# Editing a nanobody against a Flavobacteriaceae HMA domain-containing protein

The target is an HMA domain-containing protein from Flavobacteriaceae, possibly just one domain of it. The binder is a 117-residue nanobody.

Target sequence: MKTLLFSLFLCLTFFTTQAQINSKTSDATLLVNGNECNKCSLELTREGLKKMTLATNSESVKIVSFKLKVPGCPTIHVYGHKFNHRGLSALKKASIGSRIAIFGIDTNKGVIKTSVRVTLK

Starting nanobody: EVQLVESGGGLVQPGGSLRLSCVGSGRTFSIDSMGWYRQAPGQEPEFLARIFLGGPIIYADSVKGRFTISRDLAKSTVYLQMDYLKPEDTAVYYCNANFEDSPDNAWGQGTQVTVSS

Modelled complex:
Amino acid sequence: MKTLLFSLFLCLTFFTTQAQINSKTSDATLLVNGNECNKCSLELTREGLKKMTLATNSESVKIVSFKLKVPGCPTIHVYGHKFNHRGLSALKKASIGSRIAIFGIDTNKGVIKTSVRVTLK
Amino acid sequence: EVQLVESGGGLVQPGGSLRLSCVGSGRTFSIDSMGWYRQAPGQEPEFLARIFLGGPIIYADSVKGRFTISRDLAKSTVYLQMDYLKPEDTAVYYCNANFEDSPDNAWGQGTQVTVSS
């Protein structure tokens, strides 16, 4: 019995375990206002923020919820892919130069670990 | 530094019920929300439910009306009551914790649910 075959079996078992853990993360690419977020660091005007939406590059992977952090405000939980009334109200309070974070993204097919950082211009 | 342990899985007949538990330990004060995903072999993960510290709850449409998420804050525990189970509910069920002001997640090792005659 060759050590190589035993090593391949152990690697397969280990890889399966790691793949199962990693498969709970969605492979889909995040879209912000329809555009891929290569760096997920953006500068937007207040009008751009007003229209901000989240999606993925896959029609089968839908945003369920996300979190919004505006400096000086409590974290806002947003259900769906567009800002709710509370989110829009928090965004109105942001000063130019504020760094706004979008994170904690659930989809119907896994989490997206990418964070979006927006600087208000 | 948060560990999650699921329990309550098993074999159940179609139409039956199970209650899953997920106990958190470690720095549980940093948890903002807890939720459940499931994954069957060869399939993508499926979001089921999430409960936020403030009380809001989200369900996937596929389980709304059959599954109920709840929590016991004092025990750092989240529950998933699963009713009217179908063979399609067969999967490994994973507990998830999300943290305030961090994109990090904690996951349990999973508990098997098998719905079969």
């Amino acid at each position: 019995m060759k050590t190589l075959l035993f090593s391949l079996f152990l690697c397969l078992t280990f890889f399966t375990t790691q793949a199962q853990i990693n498969s709970k993360t969605s492979d889909a690419t995040l879209l912000v206002n329809g555009n891929e977020c290569n760096k997920c660091s953006l500068e937007l005007t207040r009008e751009g923020l007003k229209k901000m939406t989240l999606a993925t590059n896959s029609e089968s992977v839908k945003i369920v919820s996300f979190k919004l952090k505006v400096p000086g405000c409590p974290t806002i939980h947003v259900y769906g892919h567009k800002f709710n009334h509370r989110g829009l109200s928090a965004l109105k309070k942001a000063s130019i130069g504020s760094r706004i974070a979008i994170f904690g993204i659930d989809t119907n097919k896994g989490v997206i670990k990418t964070s979006v950082r927006v600087t208000l211009k | 530094e948060v560990q999650l342990v699921e329990s309550g899985g098993g074999l159940v007949q179609p139409g039956g019920s199970l209650r899953l538990s997920c106990v958190g330990s470690g720095r549980t004060f940093s948890i903002d929300s807890m939720g459940w995903y499931r994954q069957a072999p060869g399939q993508e993960p499926e979001f089921l439910a999430r409960i936020f510290l403030g009380g809001p709850i989200i369900y996937a449409d596929s389980v709304k009306g059959r599954f109920t998420i709840s929590r016991d804050l004092a025990k750092s525990t989240v529950y998933l009551q699963m009713d009217y189970l179908k063979p399609e509910d067969t999967a490994v069920y994973y507990c998830n914790a999300n943290f305030e002001d961090s994109p990090d997640n904690a996951w349990g090792q999973g508990t098997q649910v098998t719905v079969s005659s």

The site spans target strands bearing Lys67, Thr75, His77 and Tyr79, and a target loop that includes Gly104 through Val111. The nanobody meets the strands mostly with its CDR loops, and the target loop mostly with its framework.

Every structure here is computed, and each effect comes from comparing predicted interfaces, with nothing measured. Numbering runs sequentially along each chain, without an antibody scheme, and residues not marked as the target's belong to the nanobody. Each mutant is built on the parent sequence, meaning the best design so far.

## F52S

Problem: Phe52 in CDR2 rests against target His77 and Tyr79. F52S: keep or toss, binding-wise?

Solution: Keep; predicted binding improves greatly, and this mutant becomes the parent sequence. Ser52 hydrogen-bonds to target His77, and Arg50 and Ile58 settle against the same ring. Asp32 loses its hydrogen bond there, as does the Phe99 backbone with target Lys67. A smaller side chain probably lets CDR2 fit more closely around the histidine.

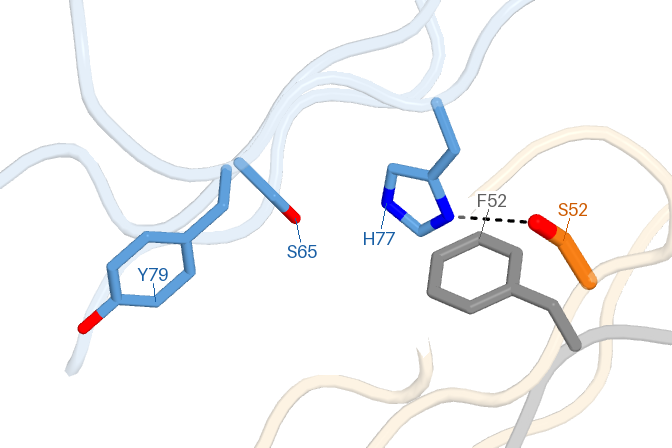
F52S beside target Ser65, His77 and Tyr79, with the old side chain gray, the new one orange and target residues blue. Only one of the repeated predictions is pictured each time, with dashes for its possible hydrogen bonds; the text counts only contacts that most of the models share.

## F99Y

Problem: Phe99 in CDR3 only grazes target Lys67 and Phe103. Consider F99Y. Does it raise, lower, or preserve binding?

Solution: Preserves it, by prediction, so the parent sequence stays. The Tyr99 backbone hydrogen-bonds to target Lys67, and Asp101 to target Thr75. The added hydroxyl appears to find no partner.

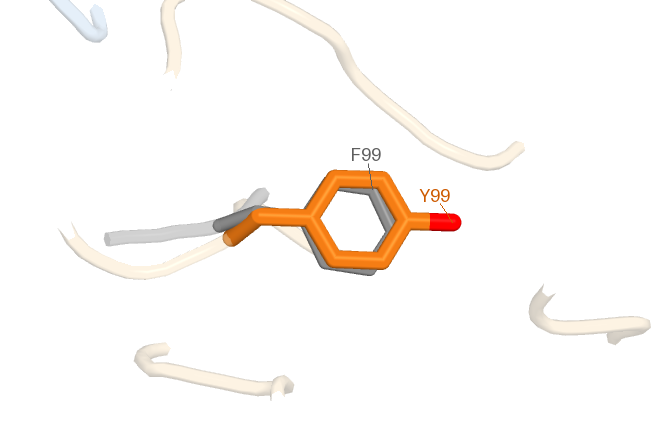
F99Y, with no target residue near enough to draw.

## F99H

Problem: F99H puts a smaller, more polar ring in place of that lightly engaged phenylalanine. Is this a stronger or a weaker candidate?

Solution: Neither; it seems equivalent in the model and is set aside. The His99 backbone bonds to target Lys67, while Arg50 and Ile58 slip off target His77. The position apparently accepts quite different aromatic rings.

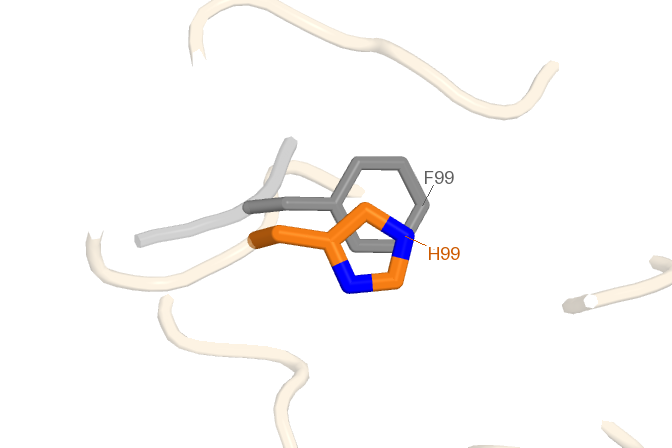
F99H, with no target residue within drawing range.

## G55L and F99A

Problem: Gly55 in CDR2 has no stable target contact, and Phe99 has only its faint ones. Is the G55L, F99A mutant a stronger binder than the parent sequence?

Solution: No, it is predicted to be far weaker and is dropped. Leu55 reaches target His77 and Ala99 brushes target Phe103, but Asp32 loses its salt bridge to target Lys67. Either new bulk at 55 or the missing ring at 99 could be responsible.

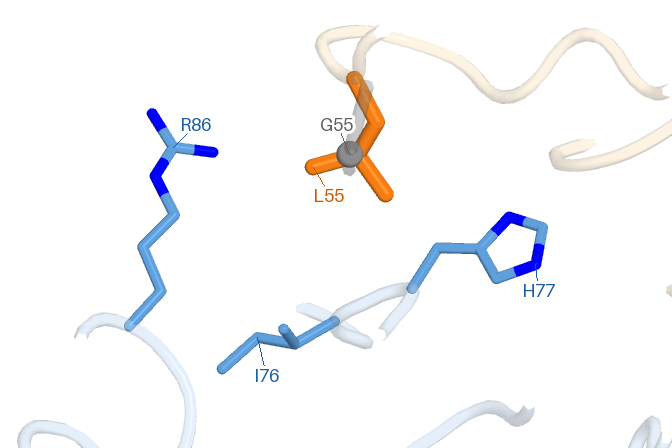
G55L with target Ile76, His77 and Arg86.

## S52N and S102R

Problem: Ser52 hydrogen-bonds to target His77, while Ser102 in CDR3 skims target Phe103. Would S52N with S102R bind more weakly than the parent sequence, or more strongly?

Solution: Probably neither; the predictions are roughly equal, and neither edit is kept. Asn52 touches target His77 without the hydrogen bond, which Asp32 now supplies, and Arg102 stays peripheral. The exchanges may simply cancel.

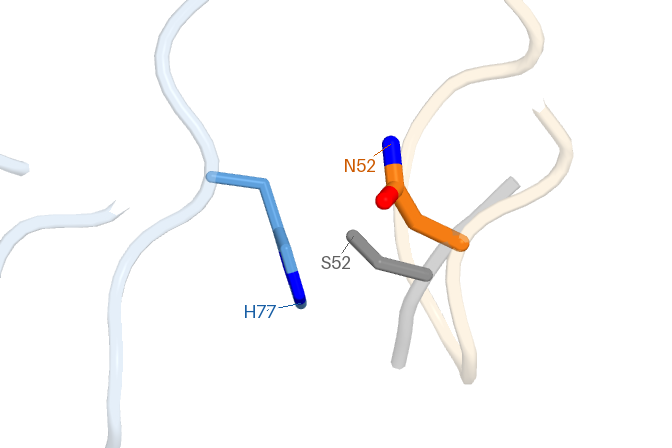
S52N next to target His77.

## E100R

Problem: Glu100 in CDR3 lies at the fringe of target Lys69, Thr75 and Phe103. Compare the E100R mutant with the parent sequence: which binds more tightly?

Solution: Neither; they look equivalent as modelled, so Glu100 stays. Arg100 makes only glancing contact with target Lys67, Thr75 and Phe103. Reversing a charge near lysines could matter, but this side chain seems too loosely engaged.

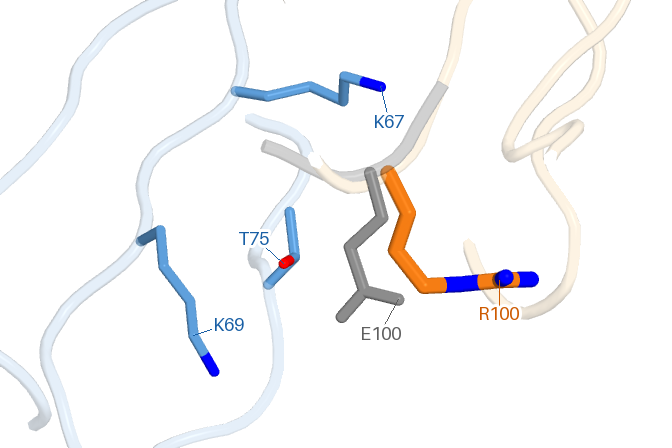
E100R with target Lys67, Lys69 and Thr75.

## Y59F

Problem: Tyr59 in CDR2 makes no lasting contact with the target. Y59F removes its hydroxyl: keep or toss?

Solution: Either. Predicted binding is essentially unaffected, and the parent sequence stands. Phe59 also stays clear of the target, so the hydroxyl probably has no job at the interface.

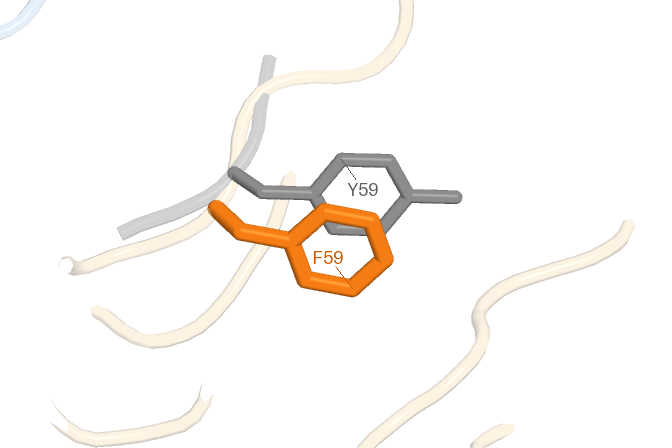
Y59F, with no target residue close enough to show.

## P56D

Problem: Pro56 in CDR2 just reaches target His77. Consider P56D. Does it raise, lower, or preserve binding?

Solution: Preserves it, in the model, and the edit is not carried forward. Asp56 forms a salt bridge with target Arg86, and Ser33 and Tyr37 gain hydrogen bonds. The cost of pulling water off these polar groups may offset what the new pairings offer.

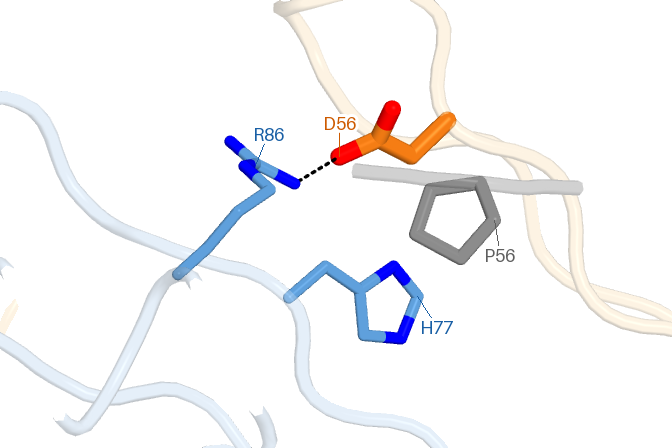
P56D with target His77 and Arg86.

## F99L

Problem: Phe99 sits at the edge of target Lys67 and Phe103, and F99L keeps it hydrophobic while removing the ring. Is this mutant a stronger binder than the parent sequence?

Solution: No, it is computed to be far weaker and is discarded. Leu99 still grazes target Phe103 and nothing changes elsewhere, so contacts do not explain the drop. Since tyrosine and histidine are tolerated and the alanine-containing mutant fares badly, a flat ring may support the shape of CDR3.

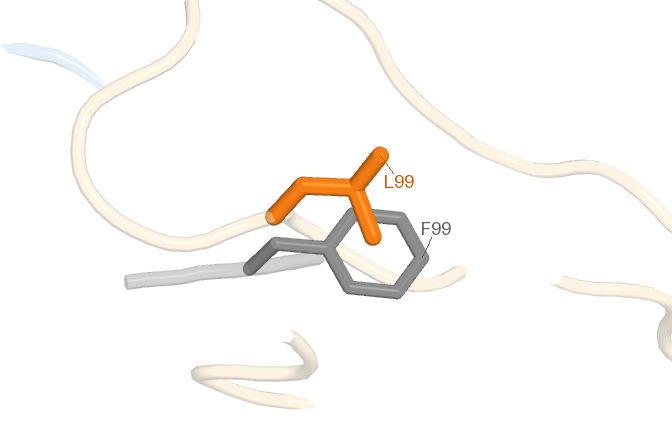
F99L, with no target residue near enough to appear.

## D101N

Problem: Asp101 in CDR3 leans on target Lys69. Would D101N, which removes its charge, make a stronger or a weaker candidate?

Solution: Neither; predicted binding seems equivalent, and Asp101 remains. Asn101 only brushes target Lys69, Thr75 and Phe103, suggesting that the charge and the closer contact contribute little.

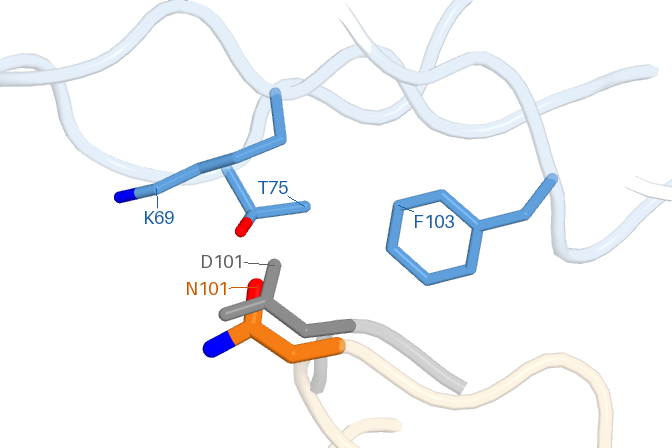
D101N among target Lys69, Thr75 and Phe103.

## N98Q

Problem: Asn98 in CDR3 hydrogen-bonds to target Lys67. Would the N98Q mutant bind more weakly than the parent sequence, or more strongly?

Solution: More strongly, the model predicts, and it becomes the parent sequence. Gln98 gives up that bond and lies against target Gly104. The Phe99 backbone now bonds to target Lys67, and Tyr37 to the backbone of target Thr107. The extra methylene probably helps the amide reach the target loop.

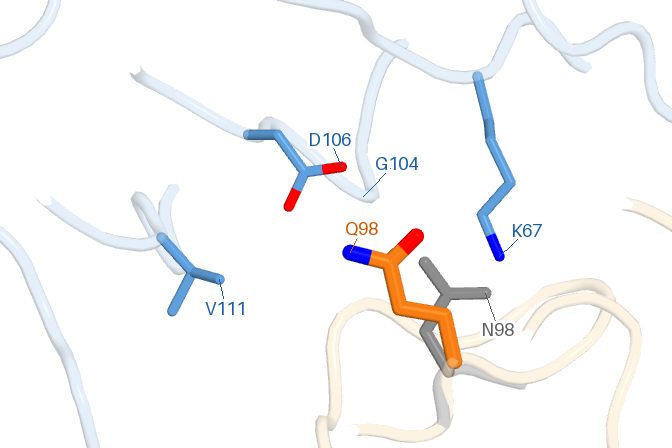
N98Q with target Lys67, Gly104, Asp106 and Val111.

## F99Y beside Gln98

Problem: Phe99 now holds target Lys67 through its backbone. Compare F99Y with the new parent sequence: which binds more tightly?

Solution: Neither; they look equivalent in prediction, so Phe99 stays. Tyr99 keeps the backbone bond, and Gln98 adds one to the backbone of target Gly104. Again, the ring seems to matter more than what decorates it.

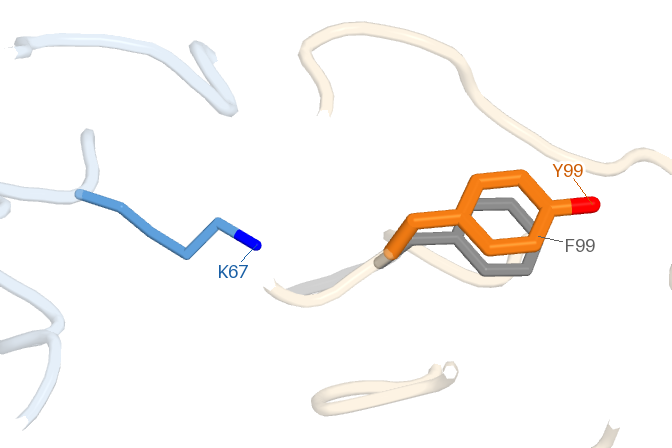
F99Y beside target Lys67.

## R50Y and S102N

Problem: Arg50 in CDR2 forms a salt bridge with target Asp106 and presses on target His77, while Ser102 hardly meets target Phe103. R50Y with S102N: keep or toss?

Solution: Toss; predicted binding worsens sharply. The model cannot place this mutant reliably, so its contacts are unknown. Losing the salt bridge is the likelier cause, because tyrosine cannot replace arginine's charge, although neither edit is tested alone.

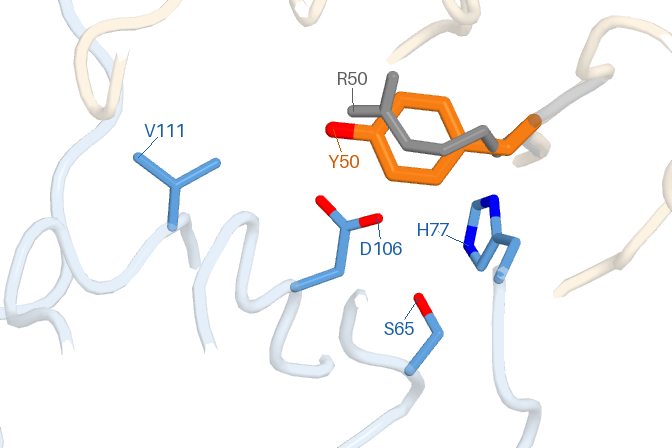
R50Y laid onto the earlier design's pose, with target Ser65, His77, Asp106 and Val111.

## D101M and N105M

Problem: In CDR3, Asp101 now only skims target Lys69 and Thr75, and Asn105 rests on target Val111. Consider D101M with N105M. Does the pair raise, lower, or preserve binding?

Solution: Preserves it, as computed, and both edits are left behind. Met101 lies along target Lys69, and Met105 covers target Gly104 and Val111. Restraining flexible methionines may cost about as much as their packing gains.

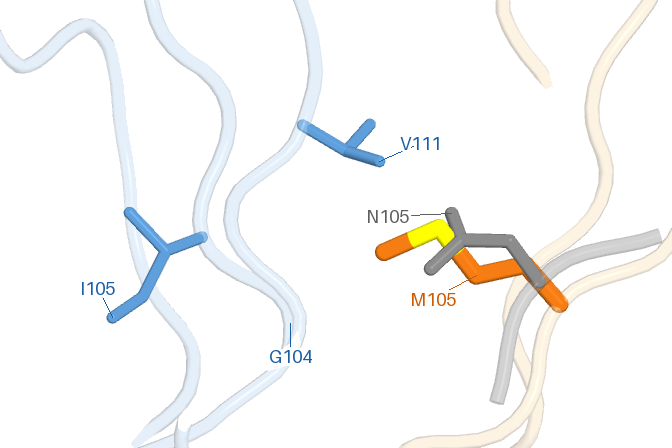
N105M with target Gly104, Ile105 and Val111.

## I57T

Problem: Ile57 in CDR2 has no consistent partner on the target. Would I57T make a stronger or a weaker candidate?

Solution: Neither; it seems equivalent in the model and is not adopted. Thr57 grazes target Tyr79, and Asp32 replaces Ser52 as the hydrogen-bond partner of target His77. This suggests that the serine's bond is replaceable.

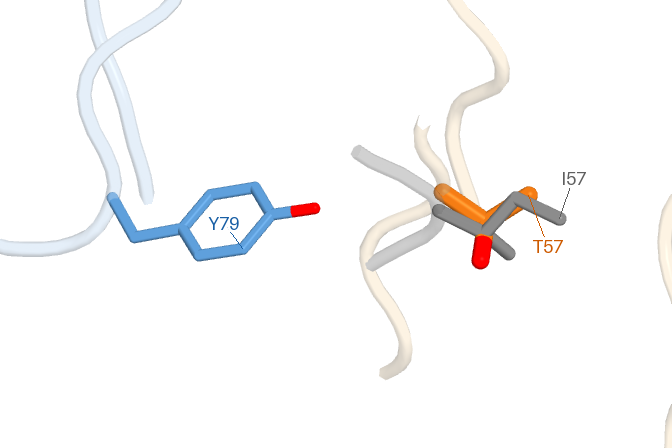
I57T near target Tyr79.

## S102I

Problem: Ser102 makes only passing contact with target Phe103. Is the more hydrophobic S102I mutant a stronger binder than the parent sequence?

Solution: No, it is predicted to be equivalent, so Ser102 stays. Isoleucine could pack well against an aromatic ring, but Ile102 touches target Phe103 just as faintly, probably because it sits too far out.

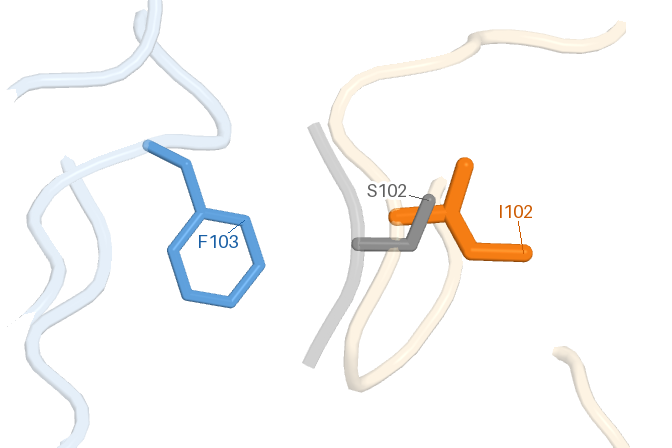
S102I near target Phe103.

## D32Q and S52P

Problem: Asp32 in CDR1 forms a salt bridge with target Lys67, and Ser52 hydrogen-bonds to target His77. Would D32Q with S52P bind more weakly than the parent sequence, or more strongly?

Solution: More strongly, by prediction, and both edits enter the parent sequence. Gln32 hydrogen-bonds to target Lys67 and nestles against it and target Thr75, while Pro52 rests on target His77. Ser33 and Gln98 also bond to the lysine as the Phe99 backbone lets go, and Gln98 bonds to target Asp106 too. This network plausibly outweighs the lost salt bridge, but neither edit can be credited alone.

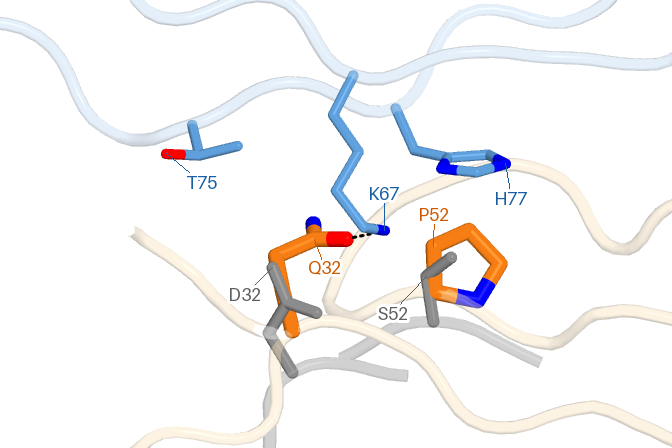
D32Q and S52P with target Lys67, Thr75 and His77.

## Q32D and S33Y

Problem: Gln32 and Ser33 both hydrogen-bond to target Lys67, and Gln32 also contacts target Thr75. Compare the Q32D, S33Y mutant with the parent sequence: which binds more tightly?

Solution: The parent sequence does, by a wide predicted margin, and it stays. The mutant yields no trustworthy binding geometry. Earlier designs accommodate Asp32, so crowding by Tyr33 is a reasonable suspect, though the two effects are not separated.

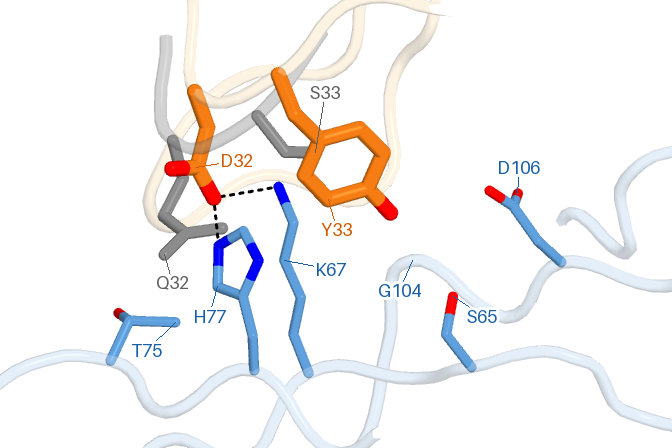
Q32D and S33Y with target residues including Lys67, Thr75, His77 and Asp106.

## Q98N

Problem: Gln98 hydrogen-bonds to target Lys67 and Asp106 and lies against target Gly104. Q98N: keep or toss?

Solution: Toss; predicted binding worsens. Asn98 scarcely reaches target Lys67 and Gly104, and Gln32 loses its hold on target Lys67 and Thr75, although the Phe99 backbone bond returns. The shorter amide seems unable to sustain the network, in line with the earlier gain from N98Q.

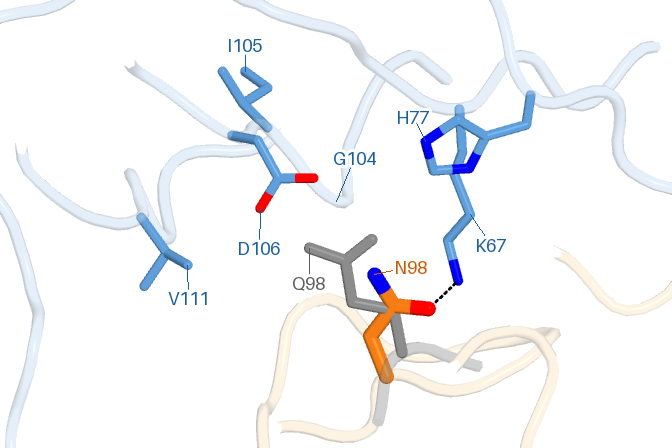
Q98N with target residues including Lys67, Gly104 and Asp106.

## The resulting design

The best design carries D32Q, F52P (by way of serine) and N98Q. It is predicted to bind far better than the start, with a confidently modelled interface.

Final nanobody: EVQLVESGGGLVQPGGSLRLSCVGSGRTFSIQSMGWYRQAPGQEPEFLARIPLGGPIIYADSVKGRFTISRDLAKSTVYLQMDYLKPEDTAVYYCNAQFEDSPDNAWGQGTQVTVSS

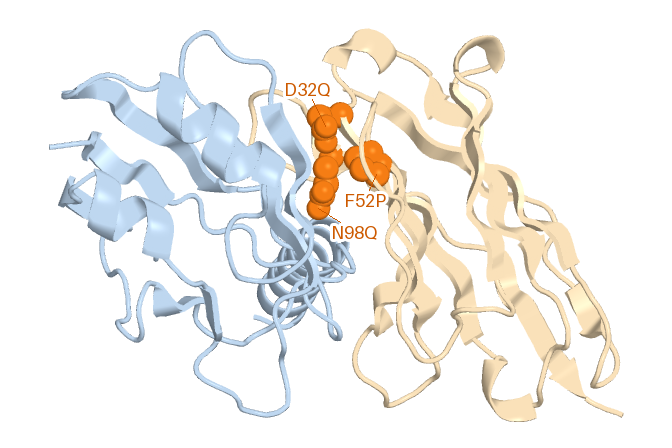
The whole final complex, with the target pale blue, the binder pale orange and the changed side chains Gln32, Pro52 and Gln98 as orange spheres.

## What this target wants from a binder

The predictions favor neutral hydrogen-bonding side chains around target Lys67: Gln32, a small Ser33, and Gln98, which is long enough to reach target Asp106 as well. Beside target His77, they favor a compact residue at 52, such as serine or proline. Arg50 links the two patches, touching that histidine and pairing its positive charge with target Asp106. Position 99 appears to need an aromatic ring despite making little direct contact.

The framework supplies much of the remaining interface, although no mutant tests it. Tyr37 and Phe47 lay aromatic rings along the target loop from Asp106 to Val111, Glu44 pairs with target Lys109, and Trp107 rests on target Lys24 and Val111.

The predictions argue against phenylalanine at 52, leucine at 99 and asparagine at 98. Less directly, paired edits warn against replacing Arg50, putting a bulky ring at 33, or combining Leu55 with Ala99. The substitutions tried at 56, 57, 59, 100, 101, 102 and 105 bring no predicted gain, even when they add contacts. What the models reward is a close fit around target Lys67, His77 and Asp106.